# Designing a minibinder against a ribosomal-protein-alanine N-acetyltransferase

The binder covers a largely helical surface of ribosomal-protein-alanine N-acetyltransferase from Chlamydiota. Charged side chains lie at one end, hydrophobic and aromatic ones follow, and a neighboring loop offers exposed backbone. All structures and binding effects here are computed rather than measured, so they may be mistaken.

Target sequence: MNRQKTPLSHLNFRLTDRSDAPYLTKWLSDPEVLHWFPMLTQPEVADAIRIWIGYSHFGSGITVEHNNVPCAMATLYIQAYEKLKHTCLFSIIVQKDKRGCGIGHLLMEDLMKLAQEKFNISILHLEVYEGNPARKMYAKLGFVEFGRQERFIKEKNTYLAKVFMQKRLI

Starting binder sequence: MKLSPEVLRFLYLLLYFYIQFGLSFDFVLKEAEKREEAEKNGTFNMDKDFDEFMDDMMEELKEERK

The two are predicted to dock like this:
């Protein structure tokens, strides 16, 4: 799919490729960013990155560049089971310095178009930890909570619930 | 049996895709054998071998759609 630049100044949206892995590694090395993901150890993070970037083989990831430098990424974790292919989980990350500017919202709009147009996905779903500000963005985009698992993440003496949200695209 | 840490990490990724895509057991065994051979020959590299696995998986999935 050919992604044209939006009218937003200095942003370019393109399919993710292998060269994006070092940027994702850098962003997830920040503890404040990693806090919202289940990985803790360096090997856990490395494996998650390999899976994320590996989906670029399917053309199912989007990278956002600001002034030609990656600043956000999202991927669809597409699956091959015929009974399940209409649904899809995804991940999204926006570089800390670029948050609060609407980049995540625009990236989600592009990801939803990719999901519908290329992969025939009719339901996107996600898992997000309680307290993550991204929940507000998802709600504005029309995602609806359908489940909650209390005390899902344990980190030292602190617990976070996992919230399940989904959106029908069609 | 003792496998190097790098090959064990590869097998974790292989299992992820095995479950996610319902890959055939024969395909999974052949992929594991390729990496065991690469390790024995001193040519195993996680990024290279994972990319090769992803390419192999793409081809396998095309055959299932025929």
């Amino acid at each position: 799919m050919n992604r044209q630049k939006t009218p937003l100044s200095h942003l370019n949206f393109r399919l993710t490729d292998r060269s994006d892995a070092p940027y994702l590694t850098k962003w997830l090395s920040d503890p404040e960013v990693l806090h919202w993901f289940p990985m803790l150890t360096q090997p856990e993070v490395a494996d998650a990155i390999r899976i994320w970037i590996g989906y670029s083989h399917f053309g199912s990831g989007i990278t956002v560049e600001h002034n030609n430098v990656p600043c956000a990424m999202a991927t669809l974790y597409i699956q091959a089971y015929e009974k399940l292919k209409h649904t899809c989980l995804f991940s999204i990350i926006v570089q800390k310095d670029k948050r609060g500017c609407g980049i995540g919202h625009l990236l989600m709009e592009d990801l939803m178009k990719l999901a519908q147009e290329k992969f025939n996905i009719s339901i996107l779903h996600l898992e997000v930890y309680e307290g993550n500000p991204a929940r507000k963005m998802y709600a504005k985009l029309g995602f609806v909570e359908f489940g909650r698992q209390e005390r899902f993440i344990k980190e030292k003496n602190t617990y976070l619930a996992k919230v399940f949200m989904q959106k029908r695209l069609i | 049996m003792k496998l190097s840490p790098e090959v064990l990490r590869f097998l974790y990724l292989l299992l992820y895709f095995y479950i996610q895509f319902g890959l055939s057991f024969d395909f999974v065994l052949k992929e594991a054998e390729k990496r065991e051979e690469a390790e024995k020959n001193g040519t195993f590299n996680m990024d290279k071998d994972f990319d090769e696995f992803m390419d192999d998986m793409m081809e396998e999935l095309k055959e299932e759609r025929k």

The 66-residue binder meets the target through its first and third helices. Each candidate is made from the best design so far and compared with it. Mutations always refer to binder residues.

## 1. Positions 21 and 51

What happens when Phe21 to Met is combined with Asp51 to Phe?

Result: The pair is expected to help and is carried forward. In the first helix, Met21 keeps the target's Phe58 and Ile78 but gives up Tyr55 and Ala80. In the third, Phe51 trades a salt bridge with target Arg18 for packing against Arg18, Ile53 and His57, while binder Asp55 takes over the bridge. Adding packing while preserving the charge pair may explain the gain, though neither mutation is tested alone.

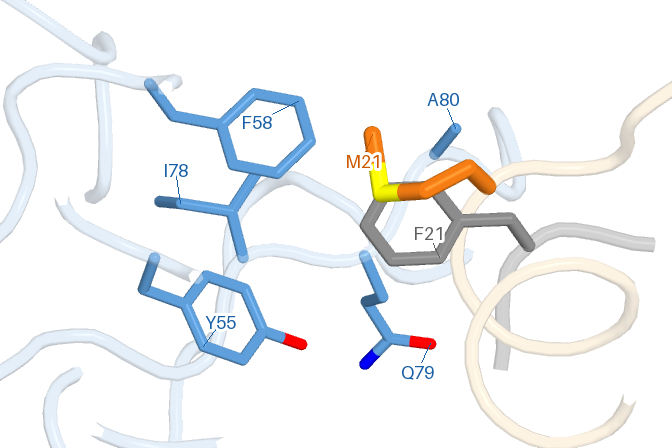
Phe21 to Met, with the old side chain gray, the new one orange, and target Tyr55, Phe58, Ile78, Gln79 and Ala80 blue. The close-ups each come from a single predicted structure, whose polar contacts are dashed; the discussion ignores those that don't recur across predictions.

## 2. Positions 21 and 46

How does the binder fare with Met21 to Leu and Met46 to Tyr?

Result: This candidate is expected to hurt binding badly and is dropped. Met21 normally rests against target Phe58 and Ile78, and Met46 against target Arg50. The mutant cannot be placed reliably on the target, so contacts cannot identify the cause.

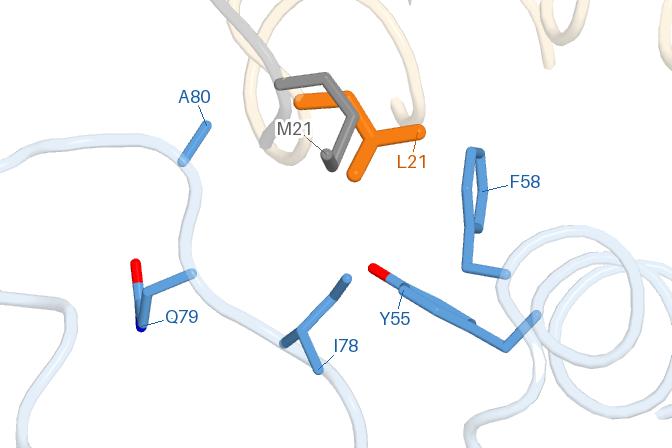
Met21 to Leu, shown with target Tyr55, Phe58 and Ile78.

## 3. Positions 19 and 20

What do Ile19 to Glu and Gln20 to Arg do near the end of the first helix?

Result: They are expected to help, and both stay. Arg20 retains the backbone-to-backbone hydrogen bond with target Ala80, adds a hydrogen bond to the backbone of Tyr77 and lies against Gln79. Glu19 makes a backbone hydrogen bond with target Tyr81, which isoleucine only grazes. Arginine's reach and donor groups plausibly suit this loop, but the credit belongs to the pair.

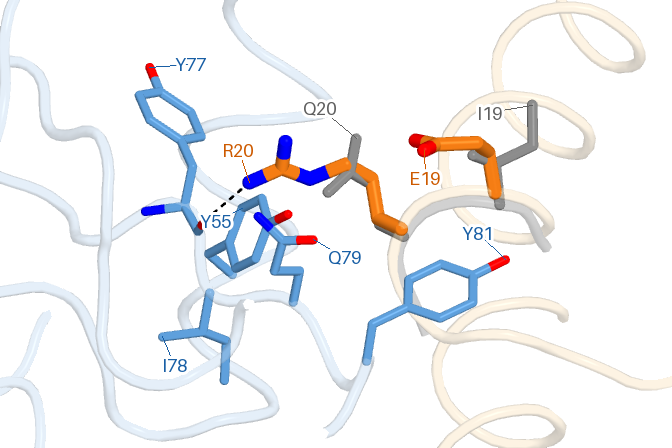
Gln20 to Arg and Ile19 to Glu, with target Tyr77, Gln79 and Tyr81.

## 4. Positions 12 and 51

What follows from Tyr12 to Arg together with Phe51 to Asp?

Result: Little change is expected, and neither is adopted. Position 12 loses its faint contact with target Asp47 and Ile51. Asp51 replaces the ring's packing with a salt bridge to target Arg18 and a hydrogen bond to His57, while packing elsewhere on target Gln79 and Gly54 disappears. Polar gains may offset the packing losses.

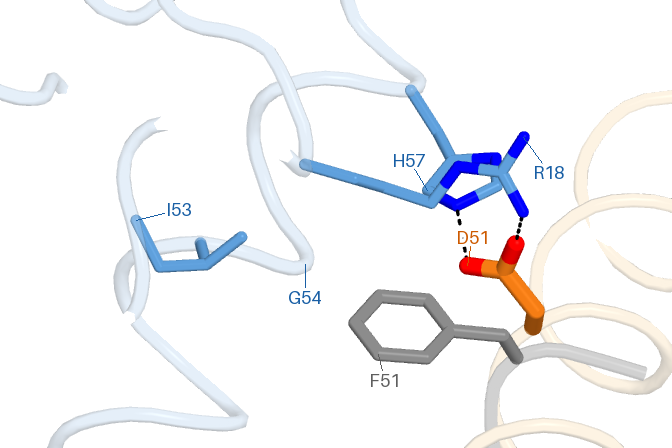
Phe51 to Asp, with target Arg18, Ile53, Gly54 and His57.

## 5. Positions 12 and 21

And if Tyr12 to Arg accompanies Met21 to Phe?

Result: Predicted binding stays about level, so the best design so far stands. Arg12 finds no lasting partner. Phe21 keeps methionine's contacts with target Phe58 and Gln79 and adds Tyr55, Ile78 and Ala80. Touching more of the target does not necessarily improve a design.

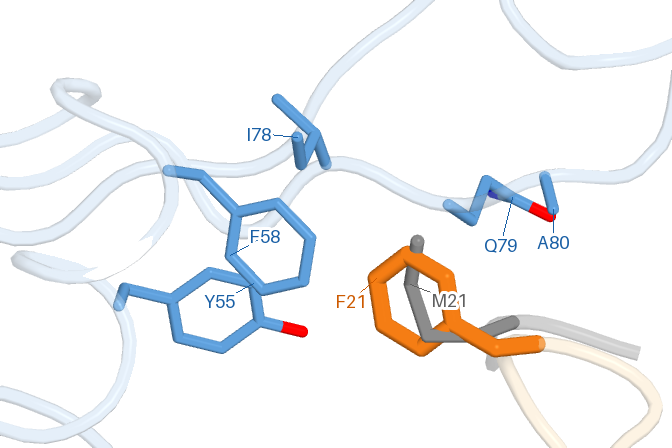
Met21 to Phe, with target Tyr55, Phe58, Ile78, Gln79 and Ala80.

## 6. Positions 12 and 26

What is the effect of Tyr12 to Arg with Asp26 to Glu?

Result: This combination is expected to help and becomes the best design so far. Tyr12 skims target Asp47 and Ile51, whereas Arg12 skims only Asp47. Position 26, in the second helix, has no stable target contact either way. Binder Arg9 also comes near the like-charged target Arg50, so the contacts do not explain the gain.

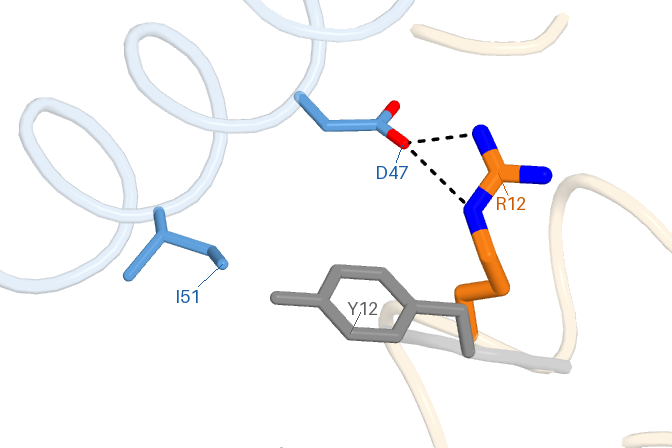
Tyr12 to Arg, with target Asp47 and Ile51.

## 7. Positions 16, 51 and 58

How do Tyr16 to Phe, Phe51 to Arg and Met58 to Gln act together?

Result: They are expected to hurt greatly and are discarded. Without its hydroxyl, position 16 loses a hydrogen bond to target Tyr55. Arg51 puts positive charge beside target Arg18 and leaves Ile53 and His57. Gln58 exchanges packing on target His57 and Phe58 for a hydrogen bond to the His57 backbone. Any of these could contribute.

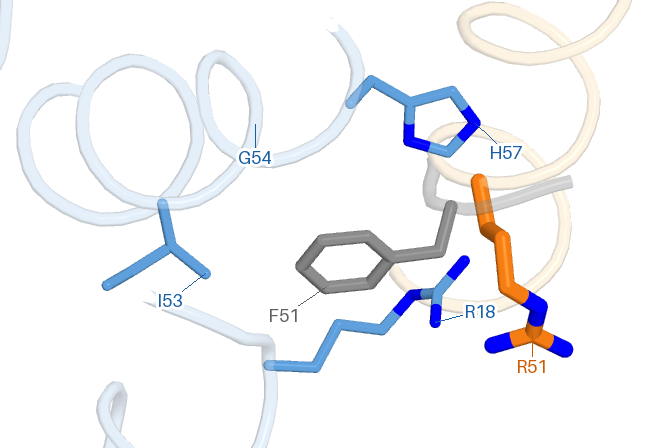
Phe51 to Arg, with target Arg18, Ile53, Gly54 and His57.

## 8. Positions 16, 20 and 57

What comes of Tyr16 to Val, Arg20 to Phe and Met57 to Tyr?

Result: The trio is expected to hurt severely and is not kept. The original residues hold separate parts of the target: Tyr16 meets Ile51 and Tyr55, Arg20 bonds to the loop backbone, and Met57 touches Phe58. No trustworthy bound arrangement emerges for the mutant, so which change matters most is unknown.

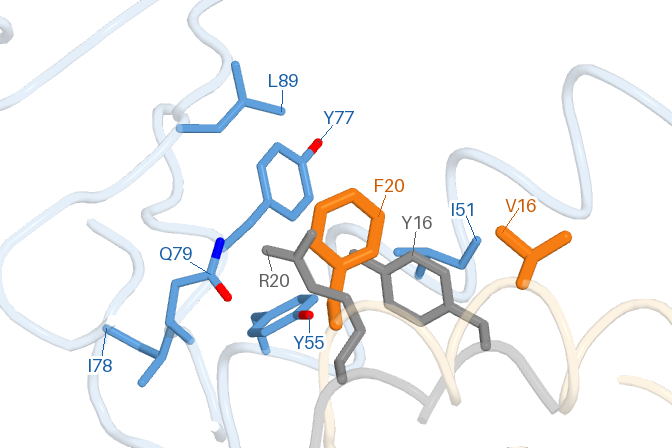
Arg20 to Phe and Tyr16 to Val, with target Ile51, Tyr55, Tyr77 and Gln79.

## 9. Positions 10, 14 and 18

How does the design respond to Phe10 to Leu, Leu14 to Met and Tyr18 to Lys?

Result: Together they are expected to help, and all three are carried forward. None of these first-helix positions touches the target consistently, before or after. An effect on the binder's own fold is possible, but the interface contacts offer no explanation.

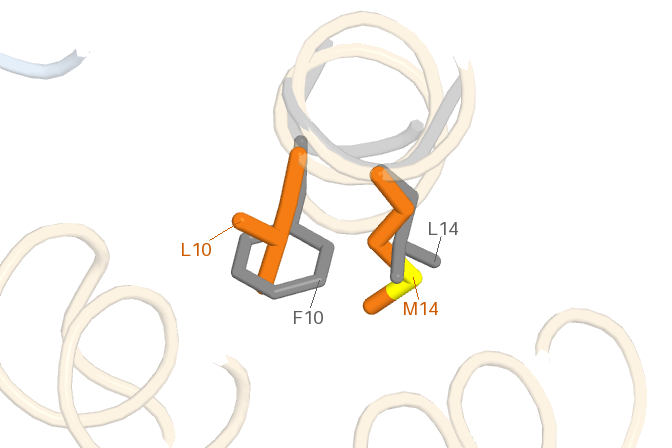
Phe10 to Leu and Leu14 to Met, with no target residue near enough to draw.

## 10. Positions 33 and 58

What happens with Glu33 to Lys and Met58 to Val?

Result: The expected effect is neutral, and the candidate is set aside. Position 33, in the second helix, remains without a target partner. Val58 preserves methionine's contacts with target His57 and Phe58, suggesting that a smaller hydrophobic group can serve here. Binder Arg12 gains a salt bridge to target Asp47, with no net benefit.

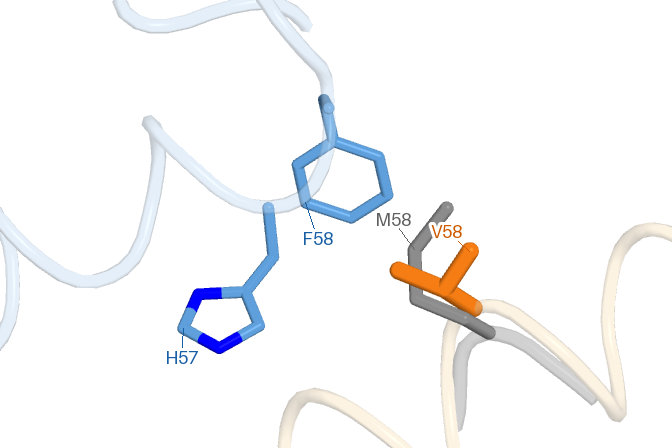
Met58 to Val, with target His57 and Phe58.

## 11. Positions 20 and 21

What do Arg20 to Asn and Met21 to Tyr do beside the target loop?

Result: They are expected to hurt considerably, so Arg20 and Met21 remain. The shorter Asn20 loses target Tyr77 and Gln79 and merely brushes Ala80. Tyr21 meets target Tyr55, Phe58 and Ala80 and hydrogen-bonds to the Ile78 backbone, while binder Leu61 loses target Phe58. The ring's new contacts apparently cannot make up for these losses.

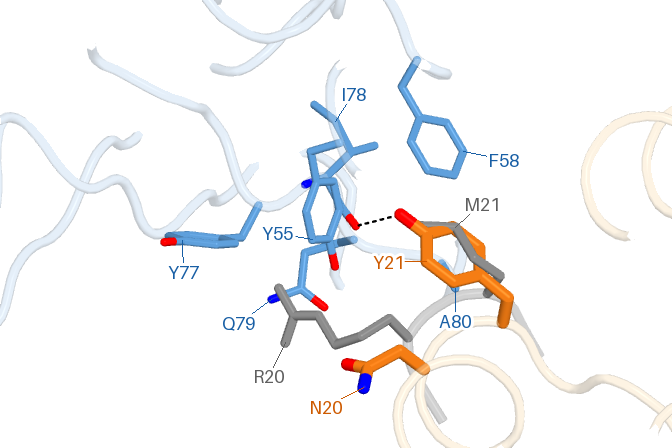
Met21 to Tyr and Arg20 to Asn, with target Tyr55, Phe58 and Tyr77 through Ala80.

## 12. Positions 9 and 55

How does Arg9 to Ser fare alongside Asp55 to Tyr?

Result: Expected to hurt sharply, this pair is rejected. Ser9 reduces a salt bridge with target Asp47 to a hydrogen bond. Tyr55 on the binder forfeits aspartate's bridge to target Arg18 and its hydrogen bond to His57, and binder Phe51 slips off target Ile53. The lost charge pairs probably outweigh gains elsewhere, including a bridge from binder Arg12 to target Asp47.

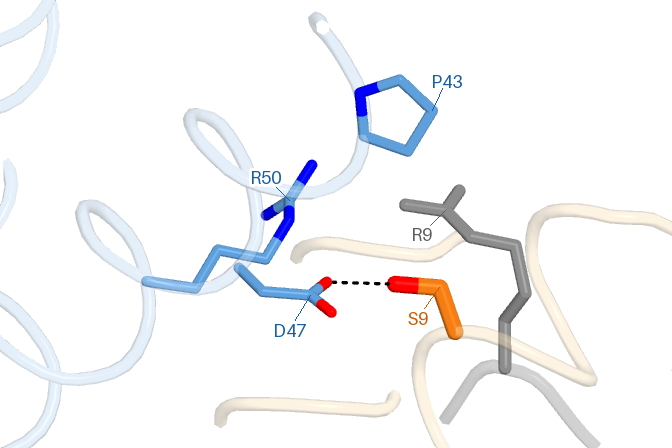
Arg9 to Ser, with target Pro43, Asp47 and Arg50.

## 13. Positions 17 and 20

What is the outcome of Phe17 to Trp with Arg20 to Asp?

Result: These mutations are expected to hurt a great deal, and neither stays. Trp17 extends beyond target Tyr55 to Ile51, Gly54 and Phe58. Asp20, however, keeps only a glancing contact with target Ala80. Its short, acidic side chain cannot donate arginine's hydrogen bond to the loop backbone, a likely cost, though tryptophan's bulk may also matter.

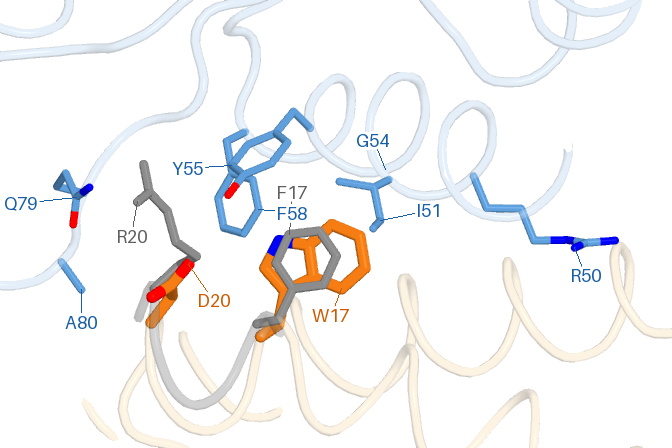
Phe17 to Trp and Arg20 to Asp, with target Ile51, Gly54, Tyr55, Phe58 and Ala80.

## 14. Positions 50 and 51

What changes with Phe50 to Tyr and Phe51 to Glu in the third helix?

Result: Binding is expected to be much the same, and both phenylalanines stay. Tyr50 still lies against target Arg50 and hydrogen-bonds to its backbone, but loses Gly54. Glu51 gives up target Ile53 while forming a salt bridge with Arg18 and a hydrogen bond with His57. An acid again seems a workable alternative to the ring at position 51.

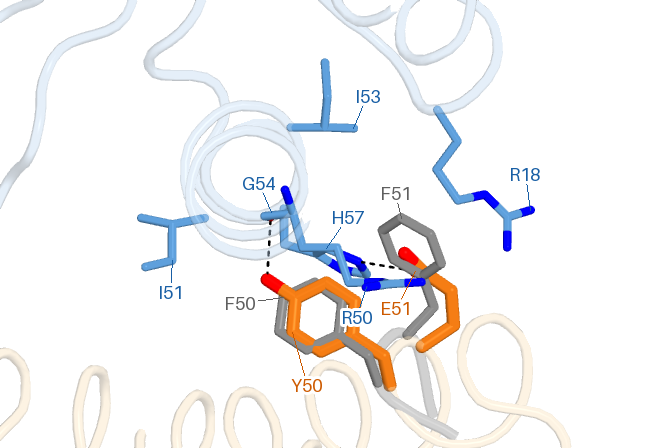
Phe51 to Glu and Phe50 to Tyr, with target Arg18, Arg50, Ile53, Gly54 and His57.

## 15. Positions 50, 54 and 55

What follows from Phe50 to Asp, Met54 to Ser and Asp55 to His?

Result: The set is expected to hurt heavily and is abandoned. Beforehand, Phe50 and Met54 cover target Gly54 and its neighbors, while Asp55 pairs with target Arg18. The mutant's placement is too uncertain to interpret. Small polar residues may cover the glycine poorly, and the salt bridge presumably goes too.

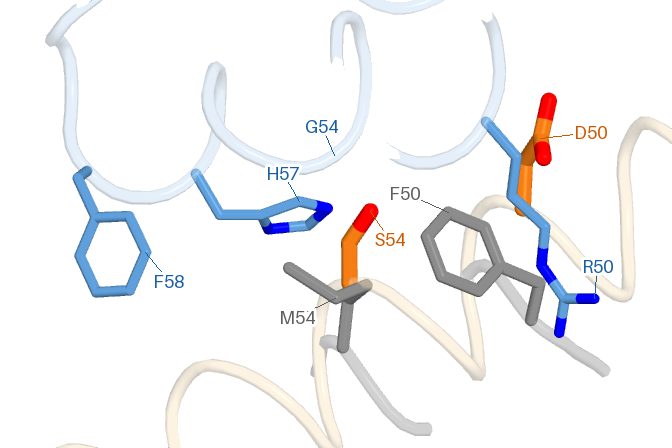
Met54 to Ser and Phe50 to Asp, with target Arg50, Gly54, His57 and Phe58.

## 16. Positions 20 and 21

How do Arg20 to Val and Met21 to Leu affect the design?

Result: They are expected to hurt and are left out. Val20 preserves the backbone hydrogen bond with target Ala80 but loses Tyr77 and Gln79. Leu21 holds target Phe58 and Gln79 without reaching Ile78. Both branched replacements may lack the reach this loop calls for.

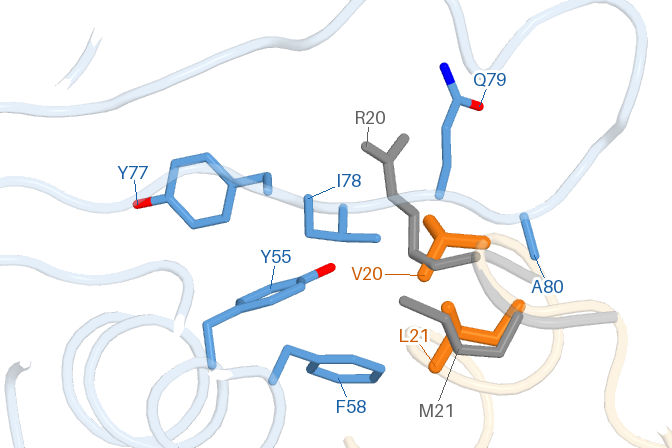
Arg20 to Val and Met21 to Leu, with target Phe58 and Tyr77 through Ala80.

## 17. Positions 20 and 50

What about Arg20 to Lys combined with Phe50 to Tyr?

Result: The combination is expected to hurt, leaving the best design so far unchanged. Lys20 keeps the charge and the contacts with target Gln79 and Ala80, but misses the Tyr77 backbone. Tyr50 retains its packing and adds a hydrogen bond to the backbone of target Arg50. Since Tyr50 also appears in a neutral candidate, losing arginine's guanidinium group is the likelier cause.

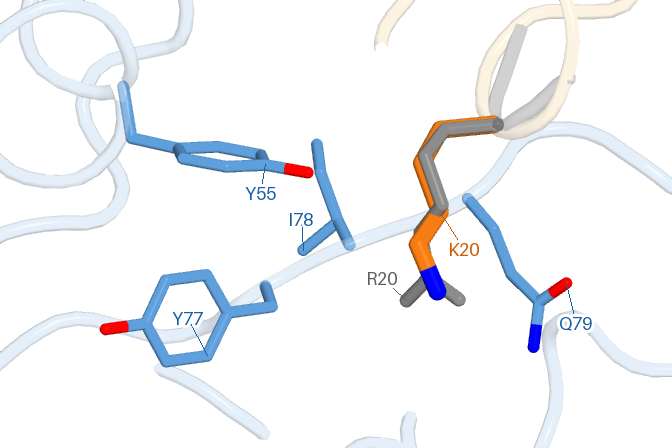
Arg20 to Lys, with target Tyr55, Tyr77, Ile78 and Gln79.

## 18. Positions 17 and 19

What happens when Phe17 to Trp accompanies Glu19 to Tyr?

Result: This pair is expected to hurt and is not adopted. Trp17 adds target Gly54 and Phe58 to the existing Tyr55 contact, and Tyr19, like glutamate, hardly reaches target Tyr81. Binder Arg20 even gains a hydrogen bond to the backbone of target Ile78. The contacts leave the decline unexplained.

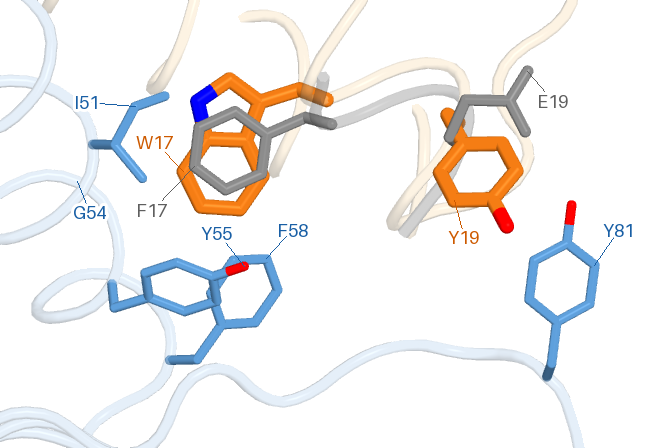
Phe17 to Trp and Glu19 to Tyr, with target Gly54, Tyr55, Phe58 and Tyr81.

## The overall best design

Candidate 9 is the overall best, with a confidently modelled interface and far better predicted binding than the start. It accumulates the mutations of candidates 1, 3, 6 and 9.

Final sequence: MKLSPEVLRLLRLMLYFKERMGLSFEFVLKEAEKREEAEKNGTFNMDKDFFEFMDDMMEELKEERK

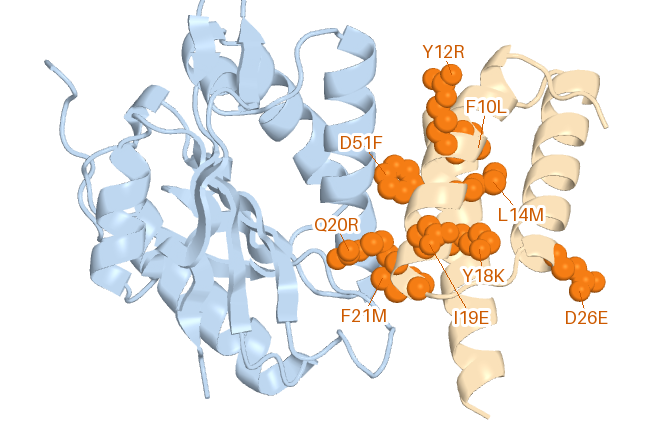
The final complex, with the target pale blue, the binder pale orange and side chains that differ from the start as orange spheres.

## What this target wants from a binder

At the target loop, the predictions favor binder Arg20, which engages Tyr77, Gln79 and Ala80. Every candidate replacing it fares worse, although each also carries another mutation. Beside it, methionine or phenylalanine at position 21 suits target Phe58 and Ile78.

Along the target helix, they favor hydrophobic cover. Binder Leu13, Tyr16 and Phe17 cover target Ile51 and Tyr55, with Tyr16 supplying a hydrogen bond. Binder Phe50 and Met54 cover target Gly54, while Met57, Met58 and Leu61 gather around target Phe58. Valine appears tolerated at binder position 58, and position 51 accepts phenylalanine or an acid.

Around this patch, they favor complementary charges: binder Arg9 with target Asp47, binder Asp47 with target Arg50, and binder Asp55 with target Arg18.

With the caution that these mutations come in groups, the predictions argue against removing the charges at binder positions 9 and 55, replacing Tyr16, placing arginine at 51, or putting aspartate, serine and glutamine at 50, 54 and 58 respectively. They also disfavor leucine or tyrosine at 21 and tryptophan at 17, even where a larger ring touches more of the target.